The target is the Bacteriocin-protection, YdeI or OmpD-Associated protein from Bacteroidota.

Target sequence: MDYIVKNEKLVIQHIPGNGAWTYQLIIPNTKDIKGKWGELKVSGTIDDYEIKHKNLGPMKNSDKKMALNSDIRKSINKSGGDVVSVTLFLEKQNKINDTDEILECFRDAEVLEIFDKIDKSEQKLILMNIKKVATEDQKTEKILKAIVKLEKLKT

Starting minibinder sequence: SAREYFEEFLSAPSPLSFLRALNRMRREGLEEEARALARYVAEELGIDFEDVPSFRDLMERILSSQ

In silico complex, binder last:
Amino acid sequence: MDYIVKNEKLVIQHIPGNGAWTYQLIIPNTKDIKGKWGELKVSGTIDDYEIKHKNLGPMKNSDKKMALNSDIRKSINKSGGDVVSVTLFLEKQNKINDTDEILECFRDAEVLEIFDKIDKSEQKLILMNIKKVATEDQKTEKILKAIVKLEKLKT
Amino acid sequence: SAREYFEEFLSAPSPLSFLRALNRMRREGLEEEARALARYVAEELGIDFEDVPSFRDLMERILSSQ
Repeated sequence: MDYIVKNEKLVIQHIPGNGAWTYQLIIPNTKDIKGKWGELKVSGTIDDYEIKHKNLGPMKNSDKKMALNSDIRKSINKSGGDVVSVTLFLEKQNKINDTDEILECFRDAEVLEIFDKIDKSEQKLILMNIKKVATEDQKTEKILKAIVKLEKLKT
Repeated sequence: SAREYFEEFLSAPSPLSFLRALNRMRREGLEEEARALARYVAEELGIDFEDVPSFRDLMERILSSQ
């Protein structure tokens, strides 16, 4: 078990007027943990609430952060200024390889309908170009380029 | 909802989840919330958001810096 923190007492940070970013934890001693954006996947607990398959952002020159959404705060009955016991460990990285996930990216960008209307051989080529690259960042770049191409095809 | 999209991104920050959150917010007309998320990410990564002409340019800078 490769613990980042174990039974660590942390104070919930409260940043008033910061919208969805209002409540967060700063995870100590994580500034130097190696990993690109999306590679630092963790599991563990915050008090009694189970954390599964969550990412820490690889923020430059600072300890990593984890947002405390409303589900977590309600479950543990705590808010800003409260102390929580935190246990987190690194787990194996997941990668995007699923056609359904690519199509959801097209839906988000409102290009799925036009993608479905183009020639089947062109559909296959677009999906192949995304799937054949090795890293999630490369796949994300190819998805972005495909979205731009598909946007140009809309009337 | 913008709060749901923000929280989903914050639970698993990555270039992909950022792209998805931005596009979902923009699809729903939540342009101010999309800009707030983009500014936050730029600041955390040391990118001057005032020098970023579009969300696409920000995505490209993020991906090139990884």

All the structures and effects described here come from computational predictions assessed at the binding interface, not from measurements.

The first trial changes the binder's leucine 10 to phenylalanine, in helix 1, and alanine 12 to aspartate, in the following loop. Predicted affinity is essentially unchanged. Phe10 covers target Ala20 and Trp21 as the leucine does, while Asp12 adds a salt bridge to target Lys41 and hydrogen bonds to Asn55. Binder Gln66 loses contacts, which may offset the gains. The starting sequence remains the working design.

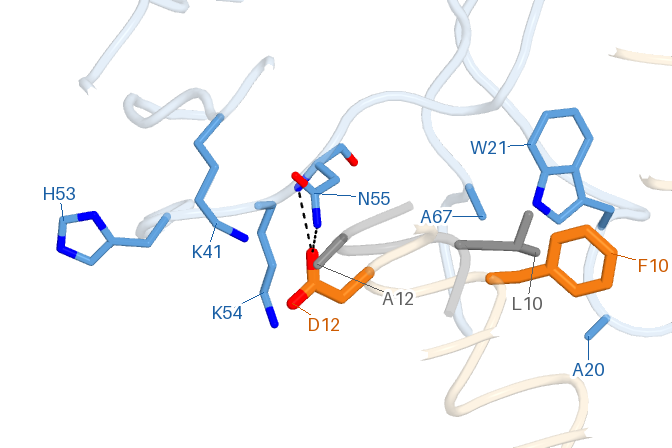
Alanine 12 to aspartate and leucine 10 to phenylalanine near target Ala20, Trp21, Lys41 and Asn55, with old side chains gray, new ones orange and target residues blue. Throughout, dashed lines are the polar contacts of just the one model drawn; the description keeps to bonds found in a majority of the models.

Next, arginine 3 to glutamine in helix 1 and glutamine 66 to valine at the C-terminus give a comparable predicted binder. Gln3 removes a positive charge near target Arg73, but Val66 gives up contacts with target Lys36, Trp37 and Asp137. Either the effects cancel or neither end matters much, and the edits are set aside.

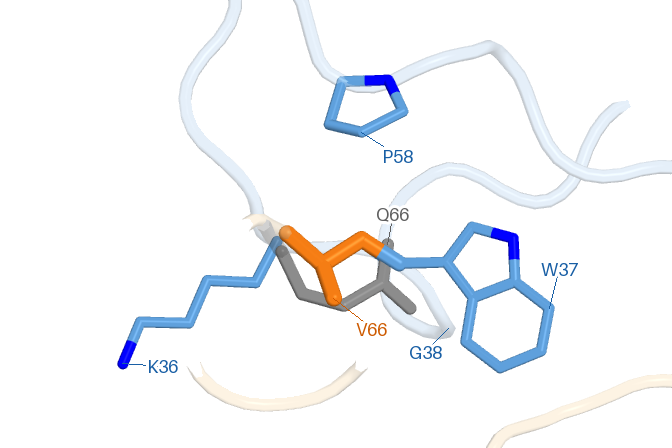
Glutamine 66 to valine near target Lys36 and Trp37, with the old binder laid onto the new pose.

With glutamate 4 to arginine in helix 1, glutamate 44 to glutamine in helix 3 and proline 53 to serine in a loop, the variant outperforms in silico. Positions 4 and 53 have no lasting target contact before or after, and Gln44 only grazes target residues 58 to 60 and Lys65. The contacts do not explain the gain, but all three edits enter the working design.

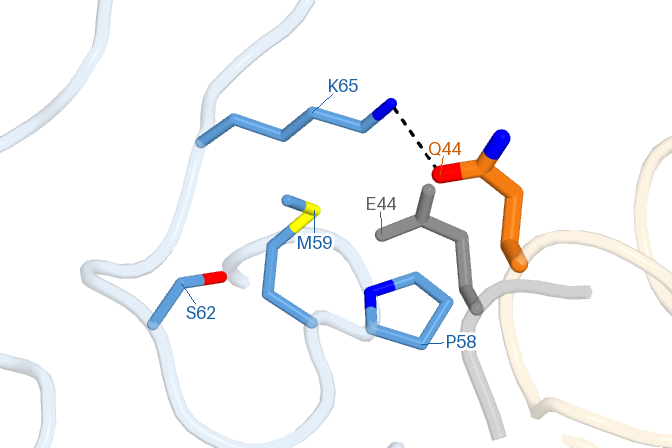
Glutamate 44 to glutamine beside target Pro58, Met59 and Lys65.

Serine 11 to tyrosine in helix 1, with arginine 20 to histidine and arginine 24 to histidine in helix 2, makes a far poorer predicted binder that cannot be placed reliably. In the working design, Ser11 lies against target Lys54 and both arginines form salt bridges with target Asp108. Histidine is shorter and mostly neutral, so it probably cannot replace them, though the bulky tyrosine may contribute too.

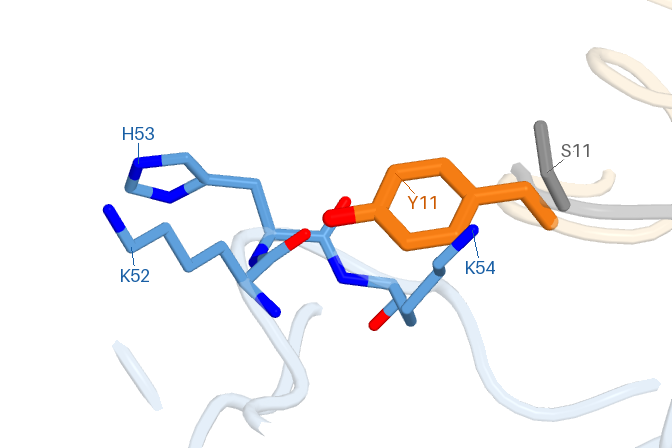
Serine 11 to tyrosine near target Lys52, His53 and Lys54, laid onto the earlier pose.

Arginine 3 to lysine and isoleucine 62 to threonine, the latter in helix 4, leave predicted affinity about level. Position 3 loses only a glancing contact with target Ser70, and the smaller, more polar Thr62 still reaches target Trp37. Both edits appear tolerated, but neither is kept.

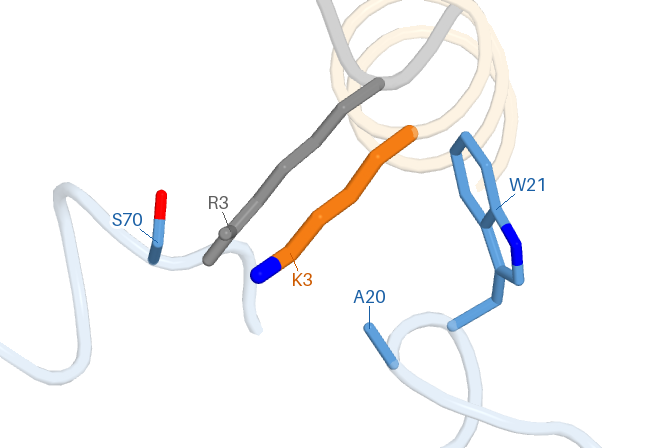
Arginine 3 to lysine near target Ala20, Trp21 and Ser70.

The next trial combines leucine 16 to threonine in helix 2, tyrosine 40 to isoleucine in helix 3 and leucine 63 to tyrosine in helix 4. Predicted affinity decreases sharply, and no dependable binding mode emerges. Leu16 normally brushes target Ile96 and Ile143, Tyr40 meets Trp21 and hydrogen bonds to Lys65, and Leu63 rests on the target helix bearing Thr140. Lost nonpolar contact, a lost hydrogen bond or crowding could each be responsible.

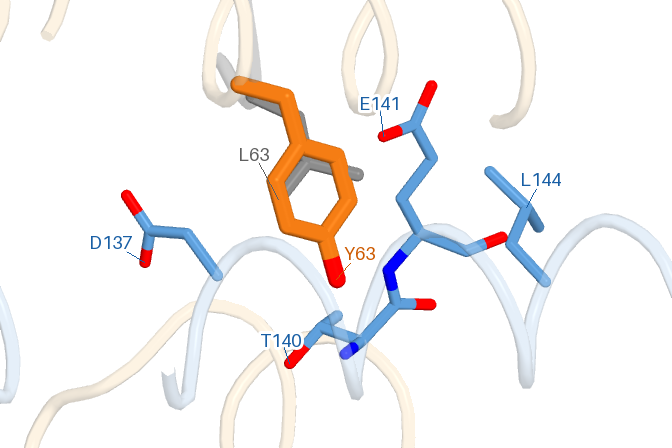
Leucine 63 to tyrosine near target Asp137, Thr140, Glu141 and Leu144, laid onto the earlier pose.

Arginine 27 to glutamate in helix 2, paired with leucine 63 to phenylalanine, underperforms badly in silico and leaves the docking uncertain. Arg27 donates a hydrogen bond to the backbone of target Arg107 and lies against Glu110. Glutamate cannot supply that bond and brings negative charge to an acidic patch. An aromatic ring at 63 may also fit poorly, though it is never tested alone.

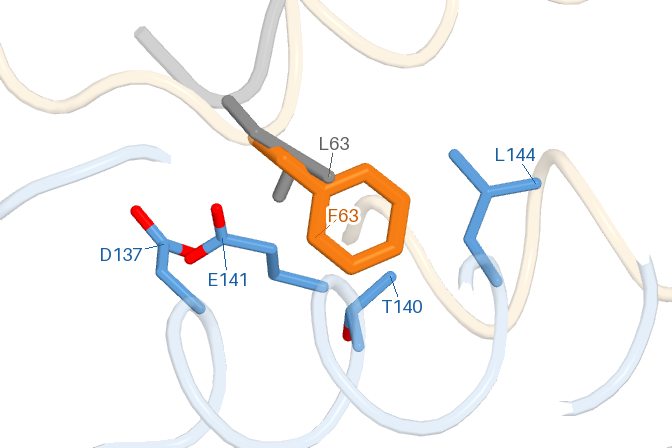
Leucine 63 to phenylalanine near target Asp137, Thr140, Glu141 and Leu144, laid onto the earlier pose.

Leucine 45 to arginine in helix 3 and methionine 59 to glutamine in helix 4 produce a much better predicted binder. Position 45 moves from target Pro58 to Trp37, whose ring is a good partner for a long, cationic side chain. Gln59 settles against target Leu144, which the methionine only skims. Binder Pro15 and Leu16 also gain contacts with target Asp137 and Glu136, respectively, suggesting closer seating overall. The credit cannot be divided, and both edits are carried forward.

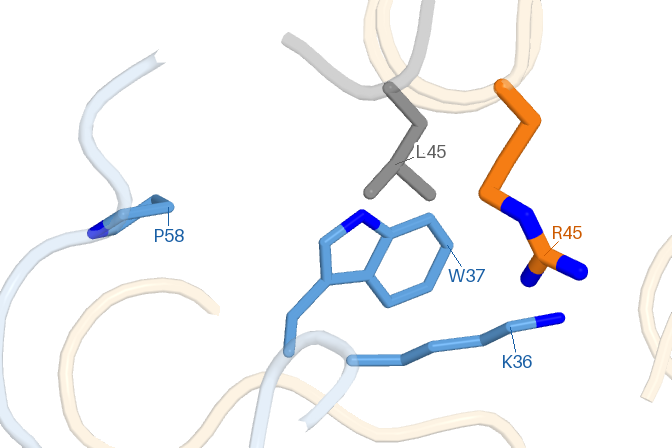
Leucine 45 to arginine near target Lys36, Trp37 and Pro58.

After serine 14 to leucine, just before helix 2, and glutamate 60 to glutamine in helix 4, predicted affinity decreases steeply. The complex is no longer modelled with confidence. Ser14 sits at the edge of target Trp37, Gly38 and Glu136, where leucine may be too large, and serine may also help cap its own helix. Glu60 makes only light contact with target Leu144.

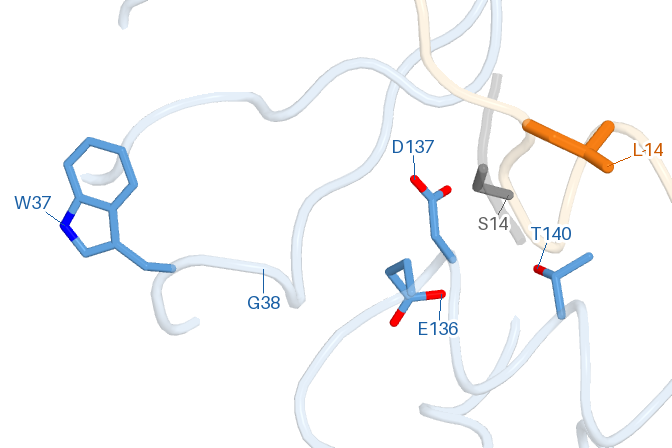
Serine 14 to leucine near target Trp37, Gly38 and Glu136.

Arginine 20 to tyrosine, arginine 27 to threonine and glutamine 66 to arginine yield a much poorer predicted binder with no settled orientation. Gln66 is marginal at this stage, whereas both arginines form salt bridges with target Asp108. Removing their charge and reach is the likeliest cause.

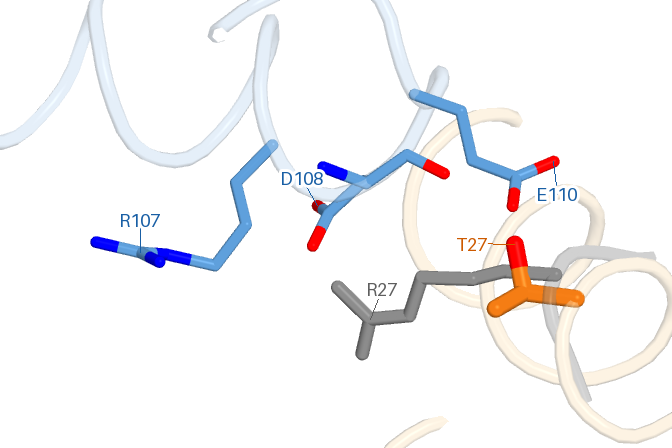
Arginine 27 to threonine near target Arg107, Asp108 and Glu110, laid onto the earlier pose.

A variant carrying asparagine 23 to glycine in helix 2 and isoleucine 62 to phenylalanine underperforms by a wide margin in silico, and its placement is unreliable. Asn23 fits against target Asp108 and Ala109, so glycine would leave a gap and could loosen the helix. Ile62 now has no consistent target contact, but a ring there might disturb the binder's own packing.

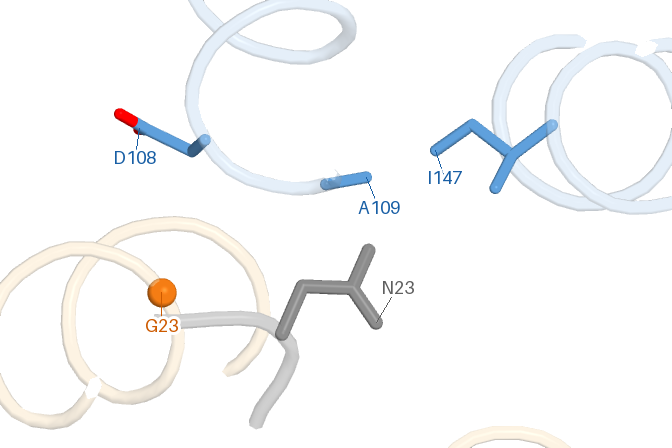
Asparagine 23 to glycine near target Asp108, Ala109 and Ile147.

Alanine 12 to histidine and valine 41 to glutamate, the latter in helix 3, make a poorer predicted binder. The pose shifts, with position 12 losing its faint contacts with target Lys41 and Asn55, and position 41 leaving target Trp37. A carboxylate is plausibly a poor substitute for valine beside that ring.

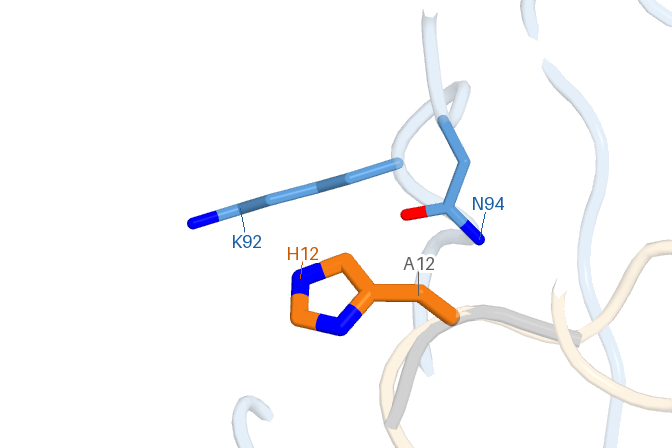
Alanine 12 to histidine near target Lys92 and Asn94, with the old binder laid onto the new pose.

Predicted affinity increases with phenylalanine 6 to arginine in helix 1 and glutamate 60 to isoleucine. Neither residue at position 6 engages the target, but Ile60 makes firm nonpolar contact with target Leu144, which likely suits it better than a charge. Binder Ser14 gains a hydrogen bond to target Glu136, and Pro15 extends to Glu136 and Thr140, while Leu63 leaves Glu141. The pair joins the working design.

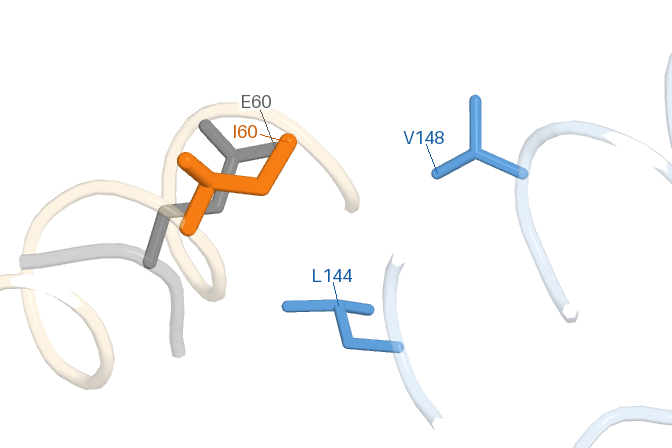
Glutamate 60 to isoleucine beside target Leu144 and Val148.

Proline 15 to serine, at the start of helix 2, and serine 64 to lysine in helix 4 give a far poorer predicted binder. Pro15 nestles among target Trp37, Glu136, Asp137 and Thr140. Serine trades that packing for a hydrogen bond to Asp137, and the backbone of binder Leu16 loses its bonds to Glu136 and Thr140. Position 64 forfeits only a slight contact with target Glu141, so the proline is probably the greater loss.

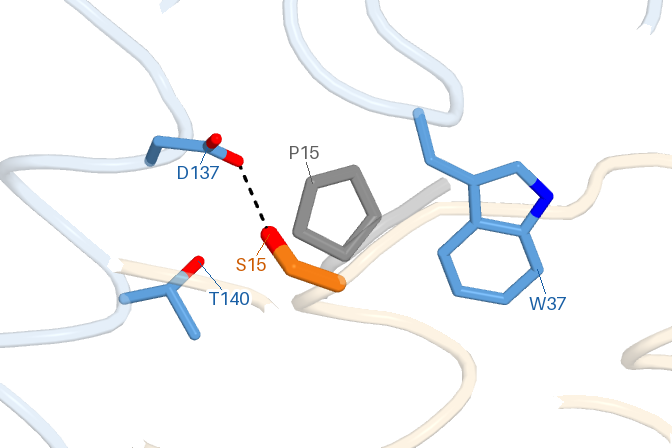
Proline 15 to serine near target Trp37, Asp137 and Thr140, with the old binder laid onto the new pose.

When phenylalanine 9 to glutamate in helix 1 accompanies arginine 20 to lysine and arginine 56 to serine in helix 4, predicted affinity decreases greatly. No trustworthy complex results. Phe9 lies against target Trp37, Arg20 bridges Glu104 and Asp108, and Arg56 stretches over Ile147 and Val148 to pair with Glu151. Lysine preserves the charge at 20, but with the other changes present its adequacy is unknown.

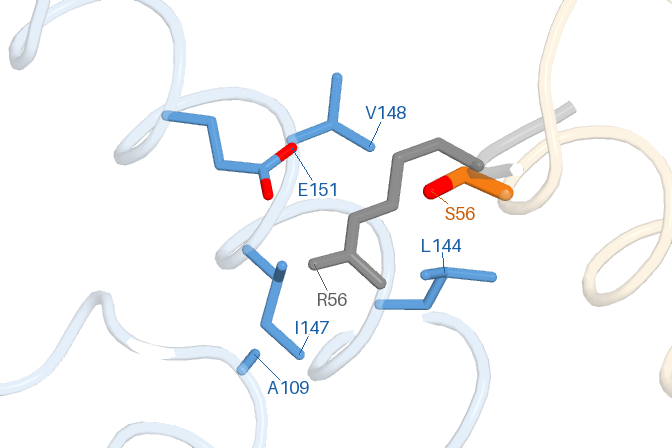
Arginine 56 to serine near target Ile147, Val148 and Glu151, laid onto the earlier pose.

Arginine 4 to glutamate and arginine 6 to phenylalanine, both reversions, come with serine 64 to alanine, and the variant underperforms in silico. None of these positions holds the target firmly. Binder Pro15 and Leu16 lose some contacts, while Arg56 and Leu63 gain others. The arginines may help indirectly, perhaps through overall charge, but the alanine prevents a clean comparison.

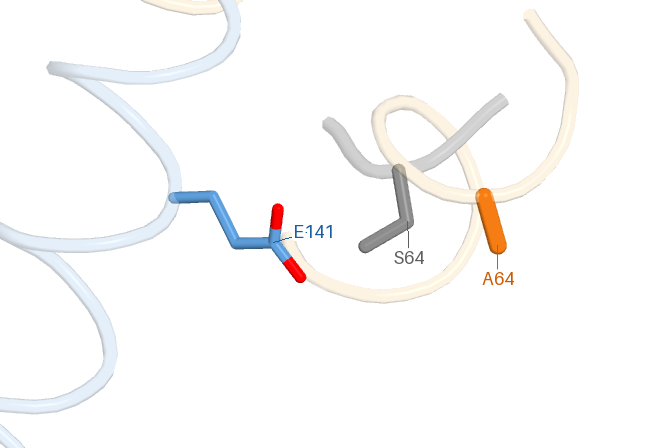
Serine 64 to alanine near target Glu141.

Proline 15 to valine with asparagine 23 to lysine is a much poorer predicted binder, with no clear docking position. Valine is nonpolar but lacks proline's compact ring, which may be what fits between target Trp37 and Thr140. Lysine could complement target Asp108, yet may be too long for the space beside Ala109.

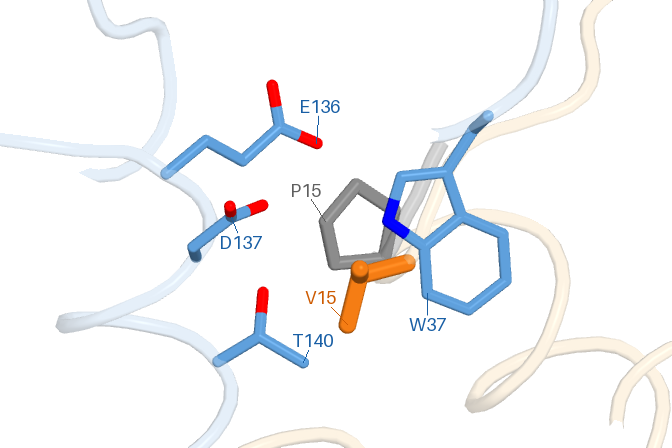
Proline 15 to valine near target Trp37, Glu136, Asp137 and Thr140, laid onto the earlier pose.

Leucine 16 to lysine, arginine 24 to glutamate and glutamine 66 to glutamate underperform severely in silico, leaving the complex ill defined. Lysine puts a charge where Leu16 meets target Ile96, Glu101 and Glu136, and Glu24 would turn a salt bridge with target Asp108 into repulsion. Gln66 has no lasting contact to lose, so the helix 2 edits are the main suspects.

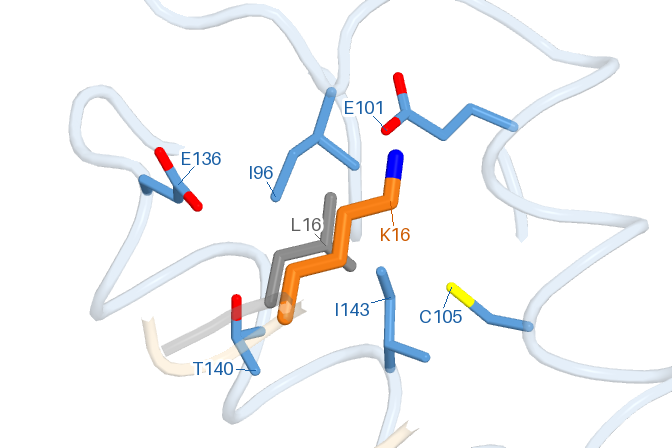
Leucine 16 to lysine near target Ile96, Glu101, Glu136 and Ile143, laid onto the earlier pose.

The best design is therefore the working design, carrying Arg4, Arg6, Gln44, Arg45, Ser53, Gln59 and Ile60. It is a far better predicted binder than the start, with a confidently modelled interface.

Final sequence: SARRYREEFLSAPSPLSFLRALNRMRREGLEEEARALARYVAEQRGIDFEDVSSFRDLQIRILSSQ

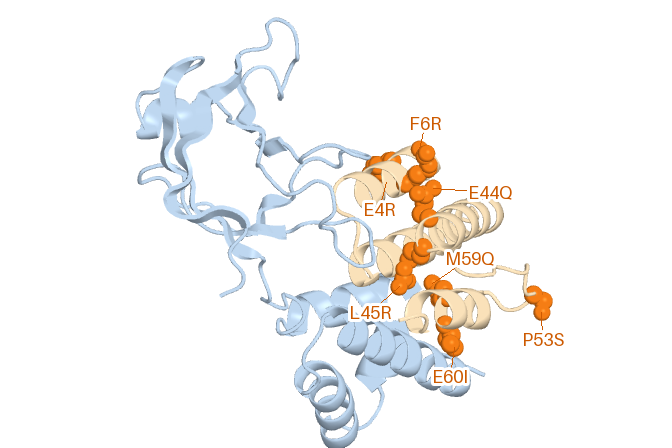
The final complex, with the target pale blue, the binder pale orange and side chains that differ from the start as orange spheres.

Because the edits come in groups, preferences at single positions remain inferences. The predictions favor a binder whose helix 2 carries much of the interface. It begins with a small hydrogen-bonding Ser14, a compact Pro15 and a nonpolar Leu16 around target Glu136 and Thr140, followed by Leu19 against Ile143 and Leu144. Further along, binder arginines 20, 24 and 27 and a modestly sized Asn23 suit the acidic stretch around target Asp108.

Target Trp37 is best surrounded by aromatic or aliphatic groups, here binder Phe9, Phe18, Val41 and Leu63, together with Arg45. On helix 4, the predictions favor uncharged Gln59 and Ile60 against target Leu144, and a long, basic Arg56 reaching Glu151. They argue against acids facing target Trp37 or Asp108, removing the helix 2 arginines, replacing binder Pro15, Leu16 or Asn23, and adding bulk at binder positions 14 or 63.